# Interface chemistry of a minibinder designed against the toxin RelE

The starting design was a helical minibinder of 83 residues, modelled against the strands and loops of the bacterial addiction module toxin RelE.

Target sequence: MRIYFYETPGGNSPIKKFIDDLPKADQARFLEVIDEIELNGLSASRIIFKPLEGKLWEIKFNSPTSGYRALYVMIEKDLMVWLHAFNKKTQKTPKQDLDLARKRLKEVLR

Starting binder sequence: NEEVFRAILRLLRPYARRVARATSDIEAQAILMAANEDVDELLKRAGVSEDVASRLRNRAFRRAFPEHFGGEEYAEWDDDDDQ

Folding the sequences together gives this model.
């Protein structure tokens, strides 16, 4: 399994920036989650995988300080593209996160 | 919406047998992706709201694929947005 982060047309990675702005403990947790998924896929420990709609899926996991979600698509058998990542503390607008992932999904599936 | 839920379970039954026989995580993942695409089409035809569709999908996946989604950590799926 290989994980790629969505990149804007300009080559920026919003997910990398999101992770870089987190507390160091949470950054470390993201790296652990990525390594665990790349090694074990759906069998990854303490990581929740959830089907959403169509090809869109969700990863849910906790850090020492917070809960996080990442919205993703499987492009090939073993290529996972993370479209958007966010903190659960912003629960007021969960639709916004889903809509952003939907837009990025269309870009990736072109 | 129990009628739609039971229809999803019937749709998922052959997929559940294929997942149980999968020899790799990659194979299981491909089967689960195909299953969800079919479930999504069923839910569109049923005409239920997005909120209802989400709850029915989650409940059906937990029931049909207990090895992957039956854990206690998945019991909270019915509250997707943590309201």
């Amino acid at each position: 399994m290989r994980i790629y982060f969505y990149e804007t047309p300009g080559g920026n990675s919003p997910i990398k920036k999101f992770i870089d702005d987190l507390p160091k403990a949470d950054q470390a947790r993201f790296l652990e989650v990525i390594d665990e998924i790349e090694l074990n896929g759906l069998s990854a420990s303490r990581i929740i995988f959830k089907p959403l709609e169509g090809k869109l899926w969700e990863i849910k996991f906790n850090s020492p300080t917070s809960g996080y979600r990442a919205l993703y698509v499987m492009i090939e058998k073993d290529l996972m593209v993370w479209l958007h990542a966010f903190n659960k503390k912003t629960q007021k607008t969960p639709k916004q996160d889903l809509d952003l992932a939907r837009k990025r999904l269309k870009e990736v599936l072109r | 919406n129990e009628e739609v839920f039971r229809a999803i379970l019937r749709l998922l039954r052959p997929y559940a047998r294929r997942v149980a026989r999968a020899t790799s995580d990659i194979e299981a993942q491909a089967i689960l992706m195909a299953a969800n695409e079919d479930v999504d089409e069923l839910l569109k035809r049923a005409g239920v709201s997005e909120d209802v569709a989400s709850r029915l999908r989650n409940r059906a996946f937990r029931r049909a694929f207990p090895e992957h989604f039956g854990g206690e950590e998945y019991a909270e799926w019915d509250d997707d947005d943590d309201q």

The binder's second helix lay across the target, with Gln29, Leu32 and Met33 facing a hydrophobic patch formed by RelE Leu42, Trp57 and Met74. Further along, binder Asn36, Glu37 and Asp40 met the target loop containing Gly54 and Lys55. The third and fourth helices touched target Pro51, Leu42 and Trp57, while the acidic, aromatic fifth helix ran beside the target strand from Ile48 to Lys50.

Each candidate carried one or more changes to the current lead, the best binder up to that point, and was compared with it. All structures were predicted, and all outcomes were computed from their interfaces rather than measured.

1. The change p.Gln29Met, in the second helix, improved predicted binding. Glutamine had rested against target Leu42 and Met74, whereas methionine kept Leu42, left Met74 and reached Met1, Gly41 and Phe49. A flexible, nonpolar side chain probably suited this largely hydrophobic site better than an amide. Binder Asp40 also gained a hydrogen bond to the backbone of target Gly54, and the candidate became the current lead.

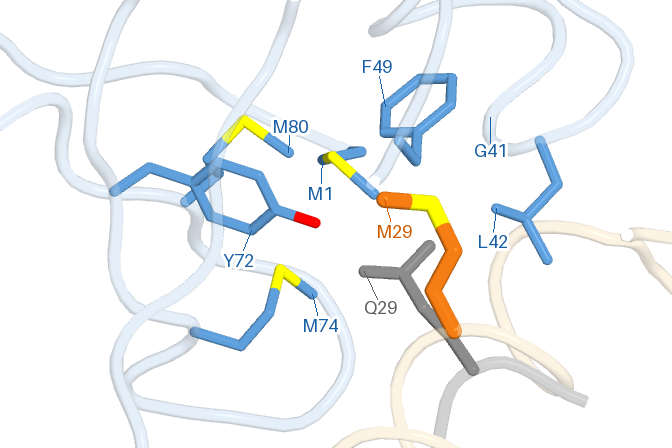
The change p.Gln29Met beside target Met1, Gly41, Leu42 and Phe49, with the old side chain in gray, the new one in orange and target residues in blue. Dashes in these pictures mark polar contacts in a single prediction; the text counts only contacts that most of the models share.

2. At the same position, p.Met29Leu gave a poorer predicted binder. Leucine retained target Leu42 but lost Met1, Gly41 and Phe49. Hydrophobicity alone therefore seemed insufficient, and the shorter, branched side chain may have lacked methionine's reach.

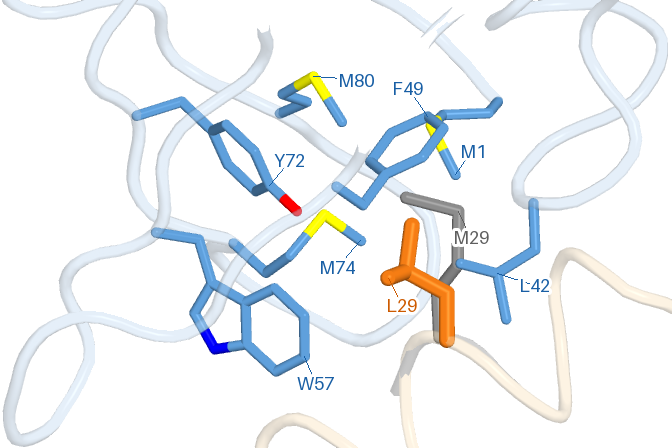
The site of p.Met29Leu, with target Met1, Leu42, Phe49 and Trp57.

3. A candidate combining p.Glu37Asn, p.Arg57Leu and p.Asp82Ile scored far below the current lead and could not be placed reliably on RelE. In the lead, binder Glu37 formed a salt bridge with target Lys55, and binder Arg57, in the third helix, hydrogen-bonded to the backbone of target Leu52. Binder Asp82 had no consistent partner. Loss of the polar interactions was a plausible cause, although the changes could not be judged separately.

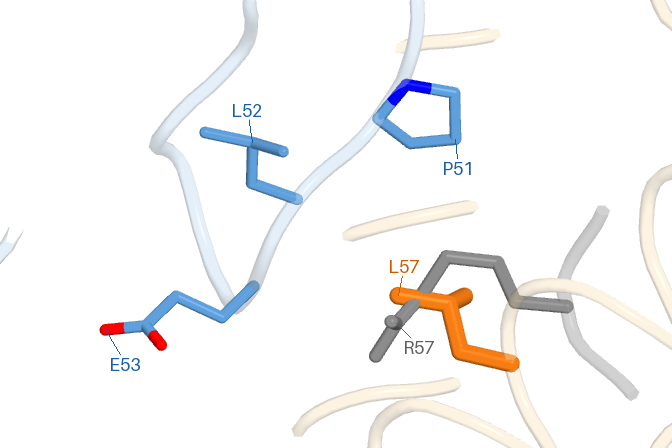
The change p.Arg57Leu near target Pro51, Leu52 and Glu53.

4. With p.Met29Asp, predicted binding was greatly reduced. No dependable model of the complex emerged, so the new contacts were unknown. A short, charged side chain would presumably be costly to bury where methionine had lain against target Met1, Leu42 and Phe49.

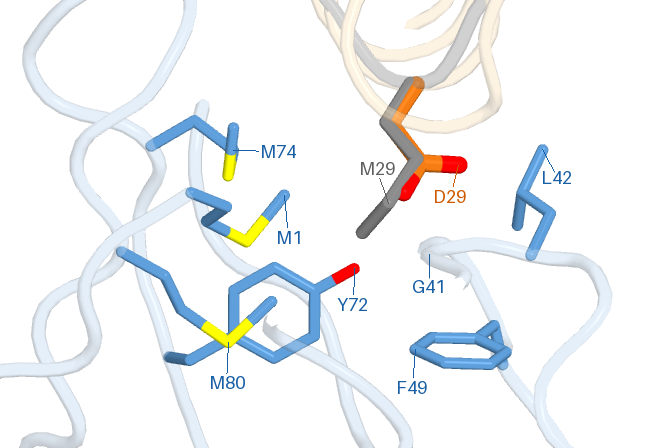
The p.Met29Asp variant overlaid on the earlier design's pose, with target Met1, Gly41, Leu42 and Phe49.

5. In the fifth helix, p.Tyr74Leu weakened the modelled interaction. Tyrosine had covered target Ile48 and Phe49 and made a hydrogen bond to the Phe49 backbone, while leucine only grazed these residues. This strand appeared to favor a larger side chain able to combine packing with hydrogen bonding.

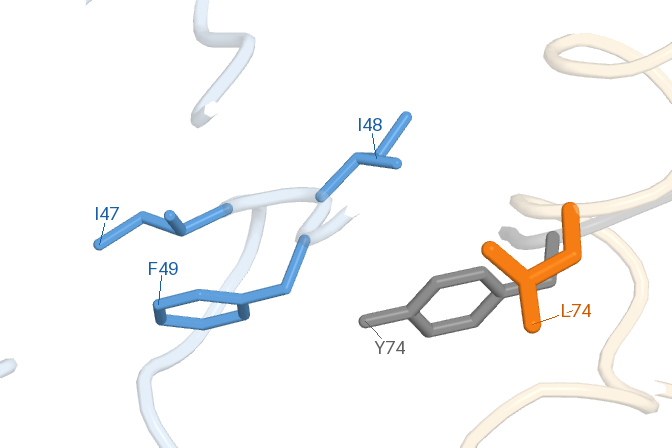
The change p.Tyr74Leu alongside target Ile47, Ile48 and Phe49.

6. The p.Met29Tyr candidate scored below the current lead. The ring lay against target Leu42, Trp57, Tyr72 and Met74 and hydrogen-bonded to Tyr72, but methionine's contacts with Met1, Gly41 and Phe49 were gone. Nearby, binder Asp25 and Ile26 lost their packing against target Leu42 and Met1, respectively. The rigid ring may have disturbed this end of the helix by more than its new interactions repaid.

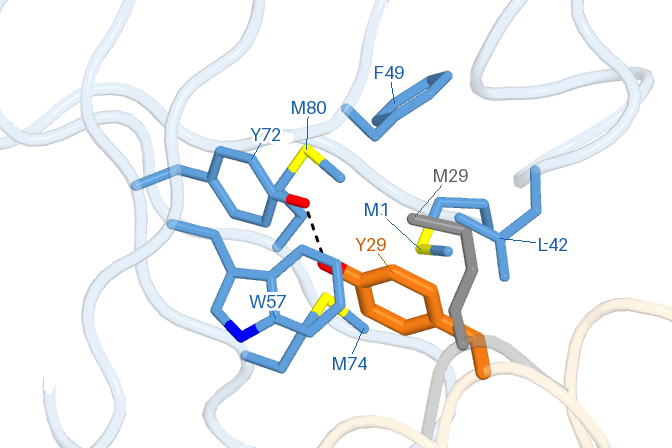
The change p.Met29Tyr among target Leu42, Trp57, Tyr72 and Met74.

7. Further along the second helix, p.Asp40Asn produced a much poorer predicted binder. Asparagine kept the hydrogen bond to the backbone of target Gly54 but no longer touched Glu53, and binder Glu37 lost its packing against target Lys55. A looser fit to this loop may have contributed, but such modest differences did not explain the size of the loss.

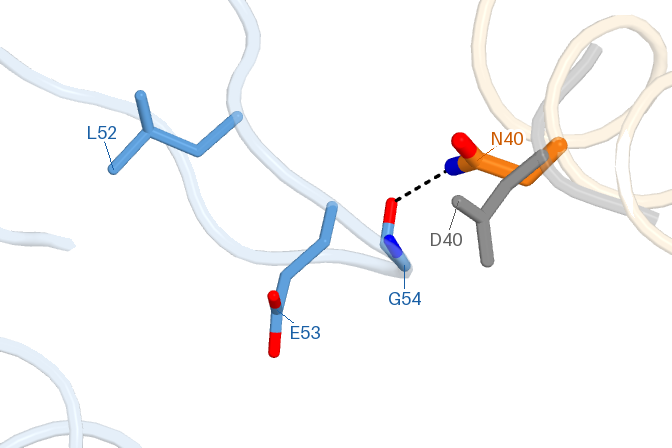
The site of p.Asp40Asn, with target Leu52, Glu53 and Gly54.

8. In the middle of the second helix, p.Met33His strengthened the modelled interaction. Methionine had touched only target Met74, whereas histidine also lay against Trp57 and Tyr72 and formed a hydrogen bond with Tyr72. Its compact, polar ring probably suited an aromatic site that also offered a hydroxyl group. This candidate, carrying Met29 and His33, became the current lead.

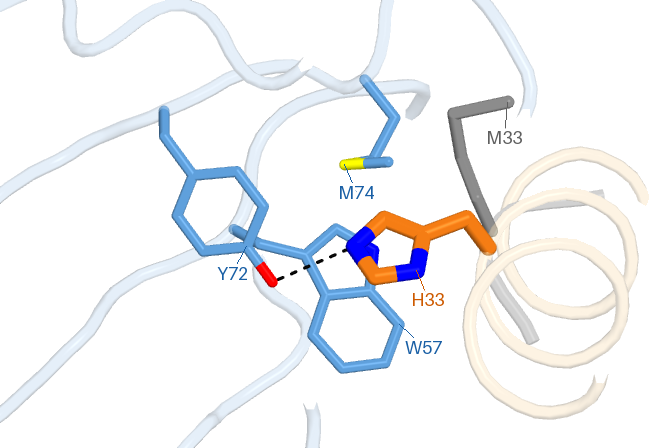
The change p.Met33His facing target Trp57, Tyr72 and Met74.

9. Changing that residue again, with p.His33Ile, sharply reduced predicted binding. Isoleucine still touched target Trp57 and Met74, but both the packing and the hydrogen bond with Tyr72 disappeared. Binder Met29 and Asn36 also lost contact with target Phe49 and Trp57, respectively. A branched aliphatic group was apparently a poor substitute for the polar ring.

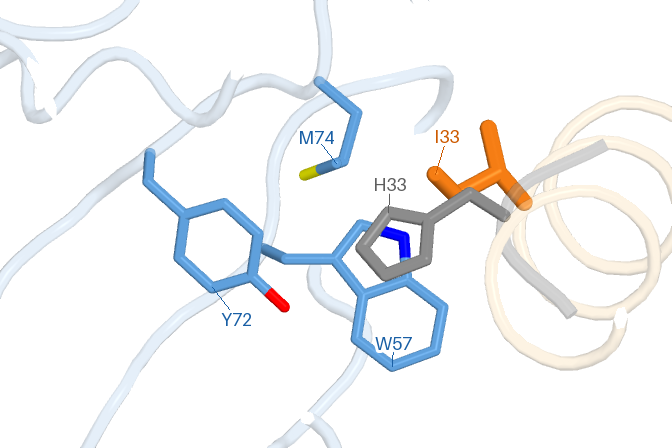
The change p.His33Ile beside target Trp57, Tyr72 and Met74.

10. The fifth-helix change p.Trp77Leu left predicted binding essentially unchanged. Tryptophan had rested on target Lys50 and Pro51, while leucine settled on Ile48, and binder Tyr74 regained its packing against target Phe49. The new contacts may have offset the old ones. The current lead kept Trp77.

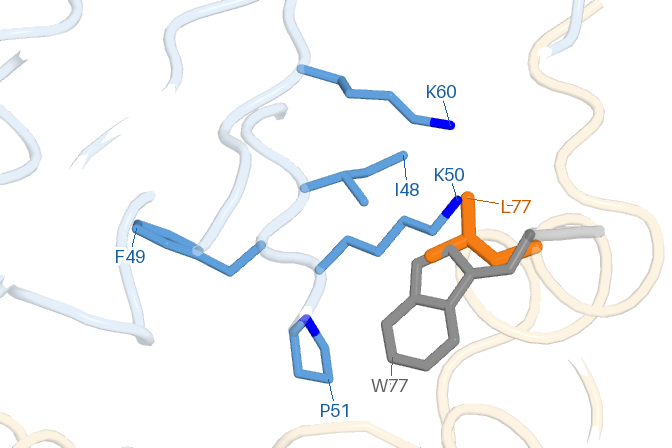
The site of p.Trp77Leu, with target Ile48, Lys50 and Pro51.

11. Together, p.Asp25Leu, p.His33Arg and p.Asp81Tyr gave a far poorer predicted binder, whose position on RelE was uncertain. The original residues had supplied, in order, a hydrogen bond to target Ser43, packing and a hydrogen bond at target Tyr72, and a salt bridge to target Lys50. Disruption of any of these could have mattered, and no single change could be blamed.

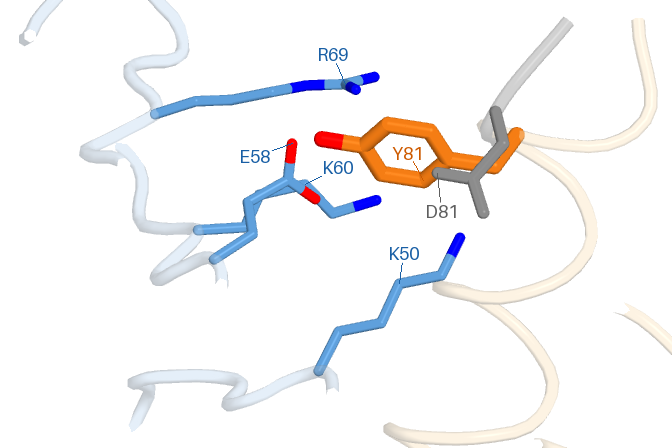
The change p.Asp81Tyr overlaid on the earlier design's pose, near target Lys50, Glu58, Lys60 and Arg69.

12. The modelled interaction became much weaker with p.Ile26Phe, p.Ala30Asp and p.His33Met, all in the second helix. Binder Phe26 kept target Met1 but exchanged Asp78 for Glu38 and Gly41, and binder Asp30 added a hydrogen bond to the backbone of target Lys77. Binder Met33 touched target Lys55 and Met74, without histidine's contacts to Trp57 and Tyr72. Candidate 8 suggested that this reversion contributed, but the effects of the other changes remained unresolved.

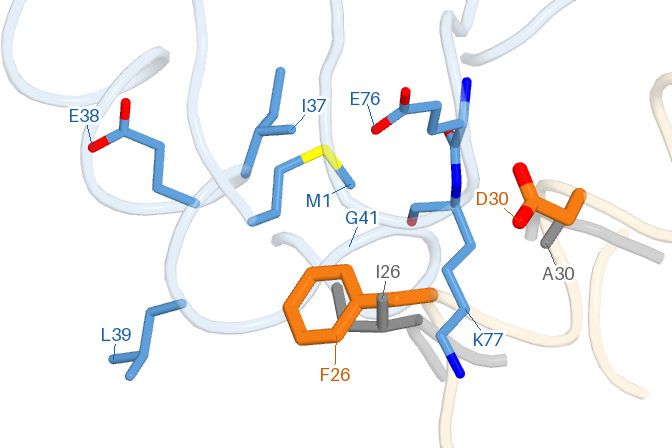
The changes p.Ile26Phe and p.Ala30Asp, with target Met1, Glu38, Gly41 and Lys77.

13. A candidate bearing p.Trp77Phe scored about level with the current lead and was not retained. Phenylalanine touched target Lys60 in place of Lys50 and Pro51. Taken with the leucine variant, this suggested that binder position 77 accepted hydrophobic side chains of several sizes, each finding its own partners.

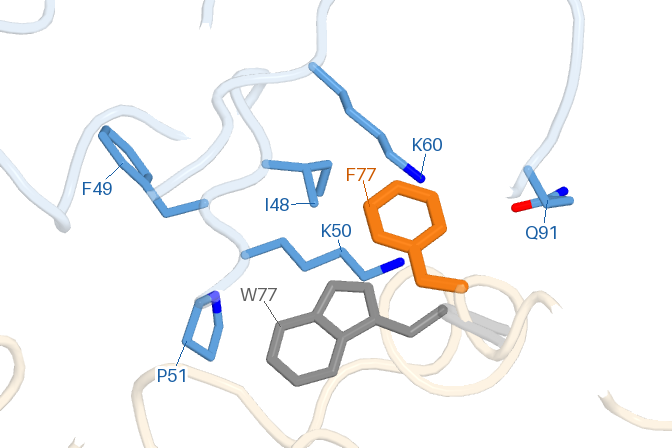
The change p.Trp77Phe near target Lys50, Pro51 and Lys60.

14. With p.Leu32Pro, predicted binding stayed about the same. Proline touched target Leu42, as leucine had in the current lead. Binder Asp25 lost its hydrogen bond to target Ser43 but met Asn40, and binder Met29 gained target Met74. Proline usually strains a helix, and the contacts did not clearly explain its tolerance here. Leu32 remained in the lead.

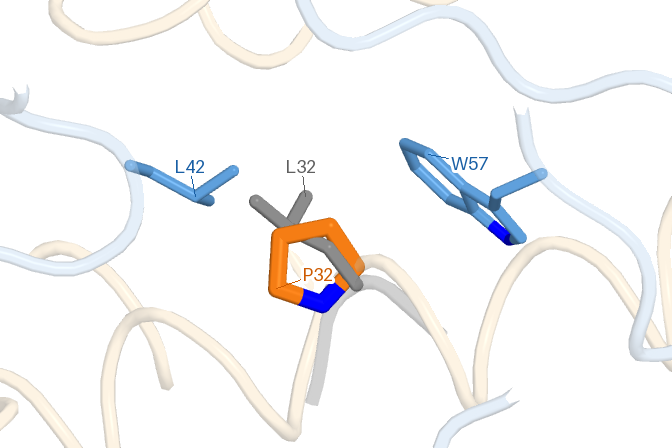
The site of p.Leu32Pro, with target Leu42 and Trp57.

15. Combining p.His33Ile with the third-helix changes p.Glu50Asp and p.Phe61Leu greatly reduced predicted binding. Isoleucine again failed to engage target Tyr72. Binder Asp50 lacked glutamate's marginal contact with target Arg102, and binder Leu61 kept target Pro51 but not Trp57. Because p.His33Ile had caused a large loss by itself, this candidate revealed little about the accompanying changes.

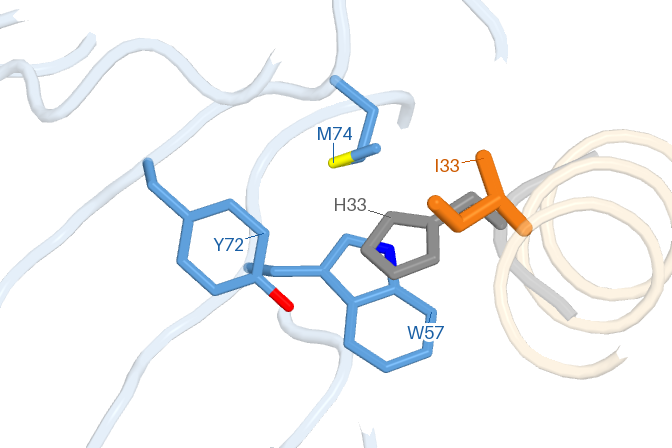
The p.His33Ile change of this candidate, with target Trp57, Tyr72 and Met74.

16. The second-helix change p.Glu37His scored far below the current lead. Glutamate had lain against target Lys55 and formed a salt bridge with it, whereas histidine only brushed Gly54 and Lys55. The likeliest reason was that a mostly neutral ring could not replace the carboxylate opposite the lysine's positive charge.

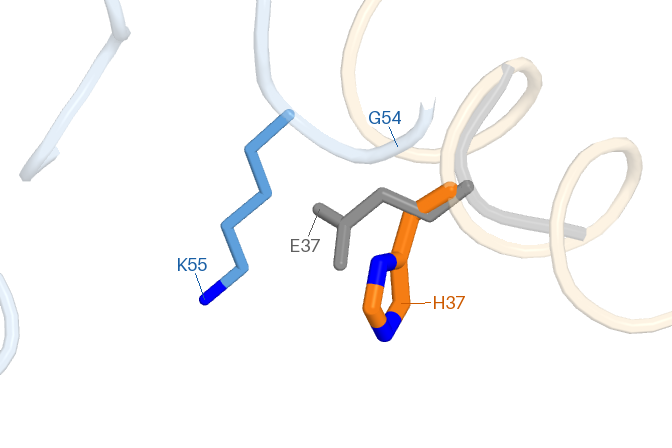
The change p.Glu37His beside target Gly54 and Lys55.

17. The combination of p.Asp40Thr, p.Glu73Leu and p.Asp78Phe yielded a better predicted binder. Threonine preserved the hydrogen bond to the backbone of target Gly54 and, unlike asparagine, the contact with Glu53. In the fifth helix, binder Leu73 kept target Ile48 and added Arg46, while binder Phe78 lay against target Lys50, where aspartate had made no lasting contact. Broader nonpolar packing may have helped, although no change was tested alone. All three passed into the new current lead.

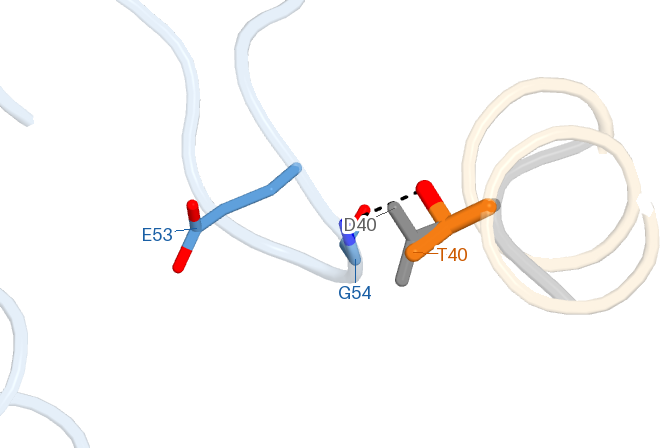
The site of p.Asp40Thr, with target Glu53 and Gly54.

18. Predicted binding was effectively unchanged by p.Phe5Tyr, p.Leu73Glu and p.Asp80Glu, which were not carried forward. Binder position 5, in the first helix, had no stable contact with RelE in either form. Binder Glu73 kept target Ile48 but lost Arg46, and binder Glu80 touched target Gln91 as aspartate had. Unless the changes offset one another, Leu73 was probably not the main source of the preceding gain.

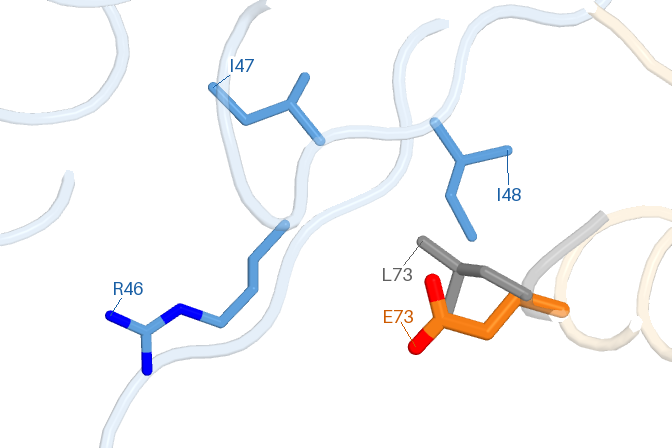
The change p.Leu73Glu alongside target Arg46, Ile47 and Ile48.

19. On its own, p.Asp80Glu left the modelled interaction about as strong as before. The longer side chain traded contact with target Gln91 for a salt bridge to Lys88. An ion pair near the end of the binder may have been too exposed or mobile to add much, and the current lead kept Asp80.

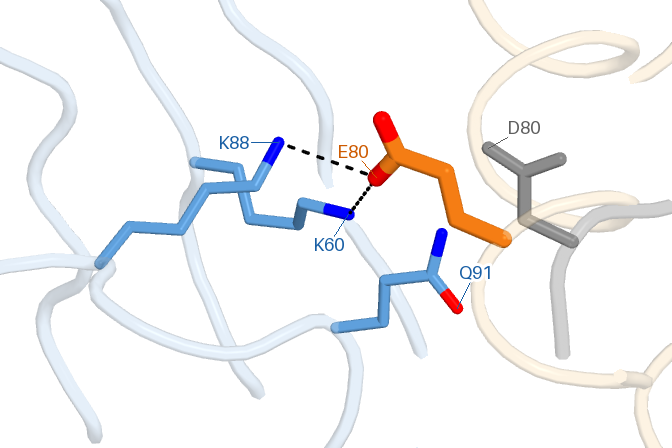
The change p.Asp80Glu near target Lys60, Lys88 and Gln91.

The best design overall was candidate 17, a far better predicted binder than the starting design. It carried p.Gln29Met, p.Met33His, p.Asp40Thr, p.Glu73Leu and p.Asp78Phe.

Final binder sequence: NEEVFRAILRLLRPYARRVARATSDIEAMAILHAANEDVTELLKRAGVSEDVASRLRNRAFRRAFPEHFGGELYAEWFDDDDQ

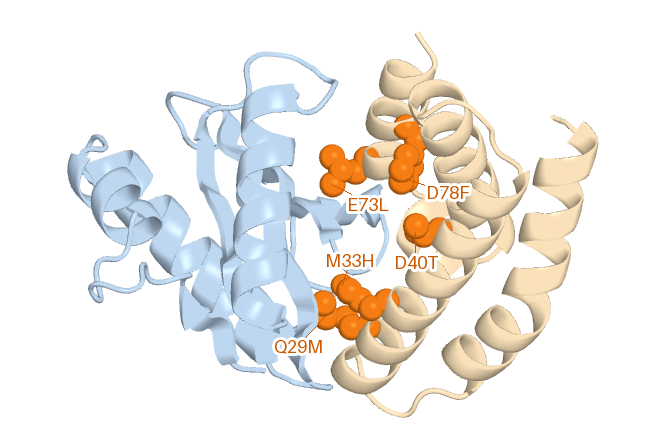
The whole final complex, with the target in pale blue, the binder in pale orange and the side chains that differ from the start as orange spheres.

The predictions favored a binder whose second helix matched both the hydrophobic patch of RelE and the adjoining loop. At binder position 29 they preferred flexible, nonpolar methionine, beside target Met1 and Leu42, to glutamine, leucine, tyrosine or aspartate. At position 33 they preferred histidine, which combined ring packing with a hydrogen bond to target Tyr72, and at position 37 a glutamate paired with target Lys55. The leading designs had aspartate or threonine at position 40, both of which touched target Glu53 while bonding to the Gly54 backbone.

In the fifth helix, the predictions favored tyrosine at position 74, against target Ile48 and Phe49. Binder Leu73 and Phe78 were supported only as part of a combination, as was retaining Arg57 in the third helix. Position 77 tolerated smaller hydrophobic residues and position 80 either acidic residue, with no predicted gain. The changes that the models most clearly argued against were aspartate at 29, isoleucine at 33, histidine at 37 and asparagine at 40, along with replacing several polar interface residues at once.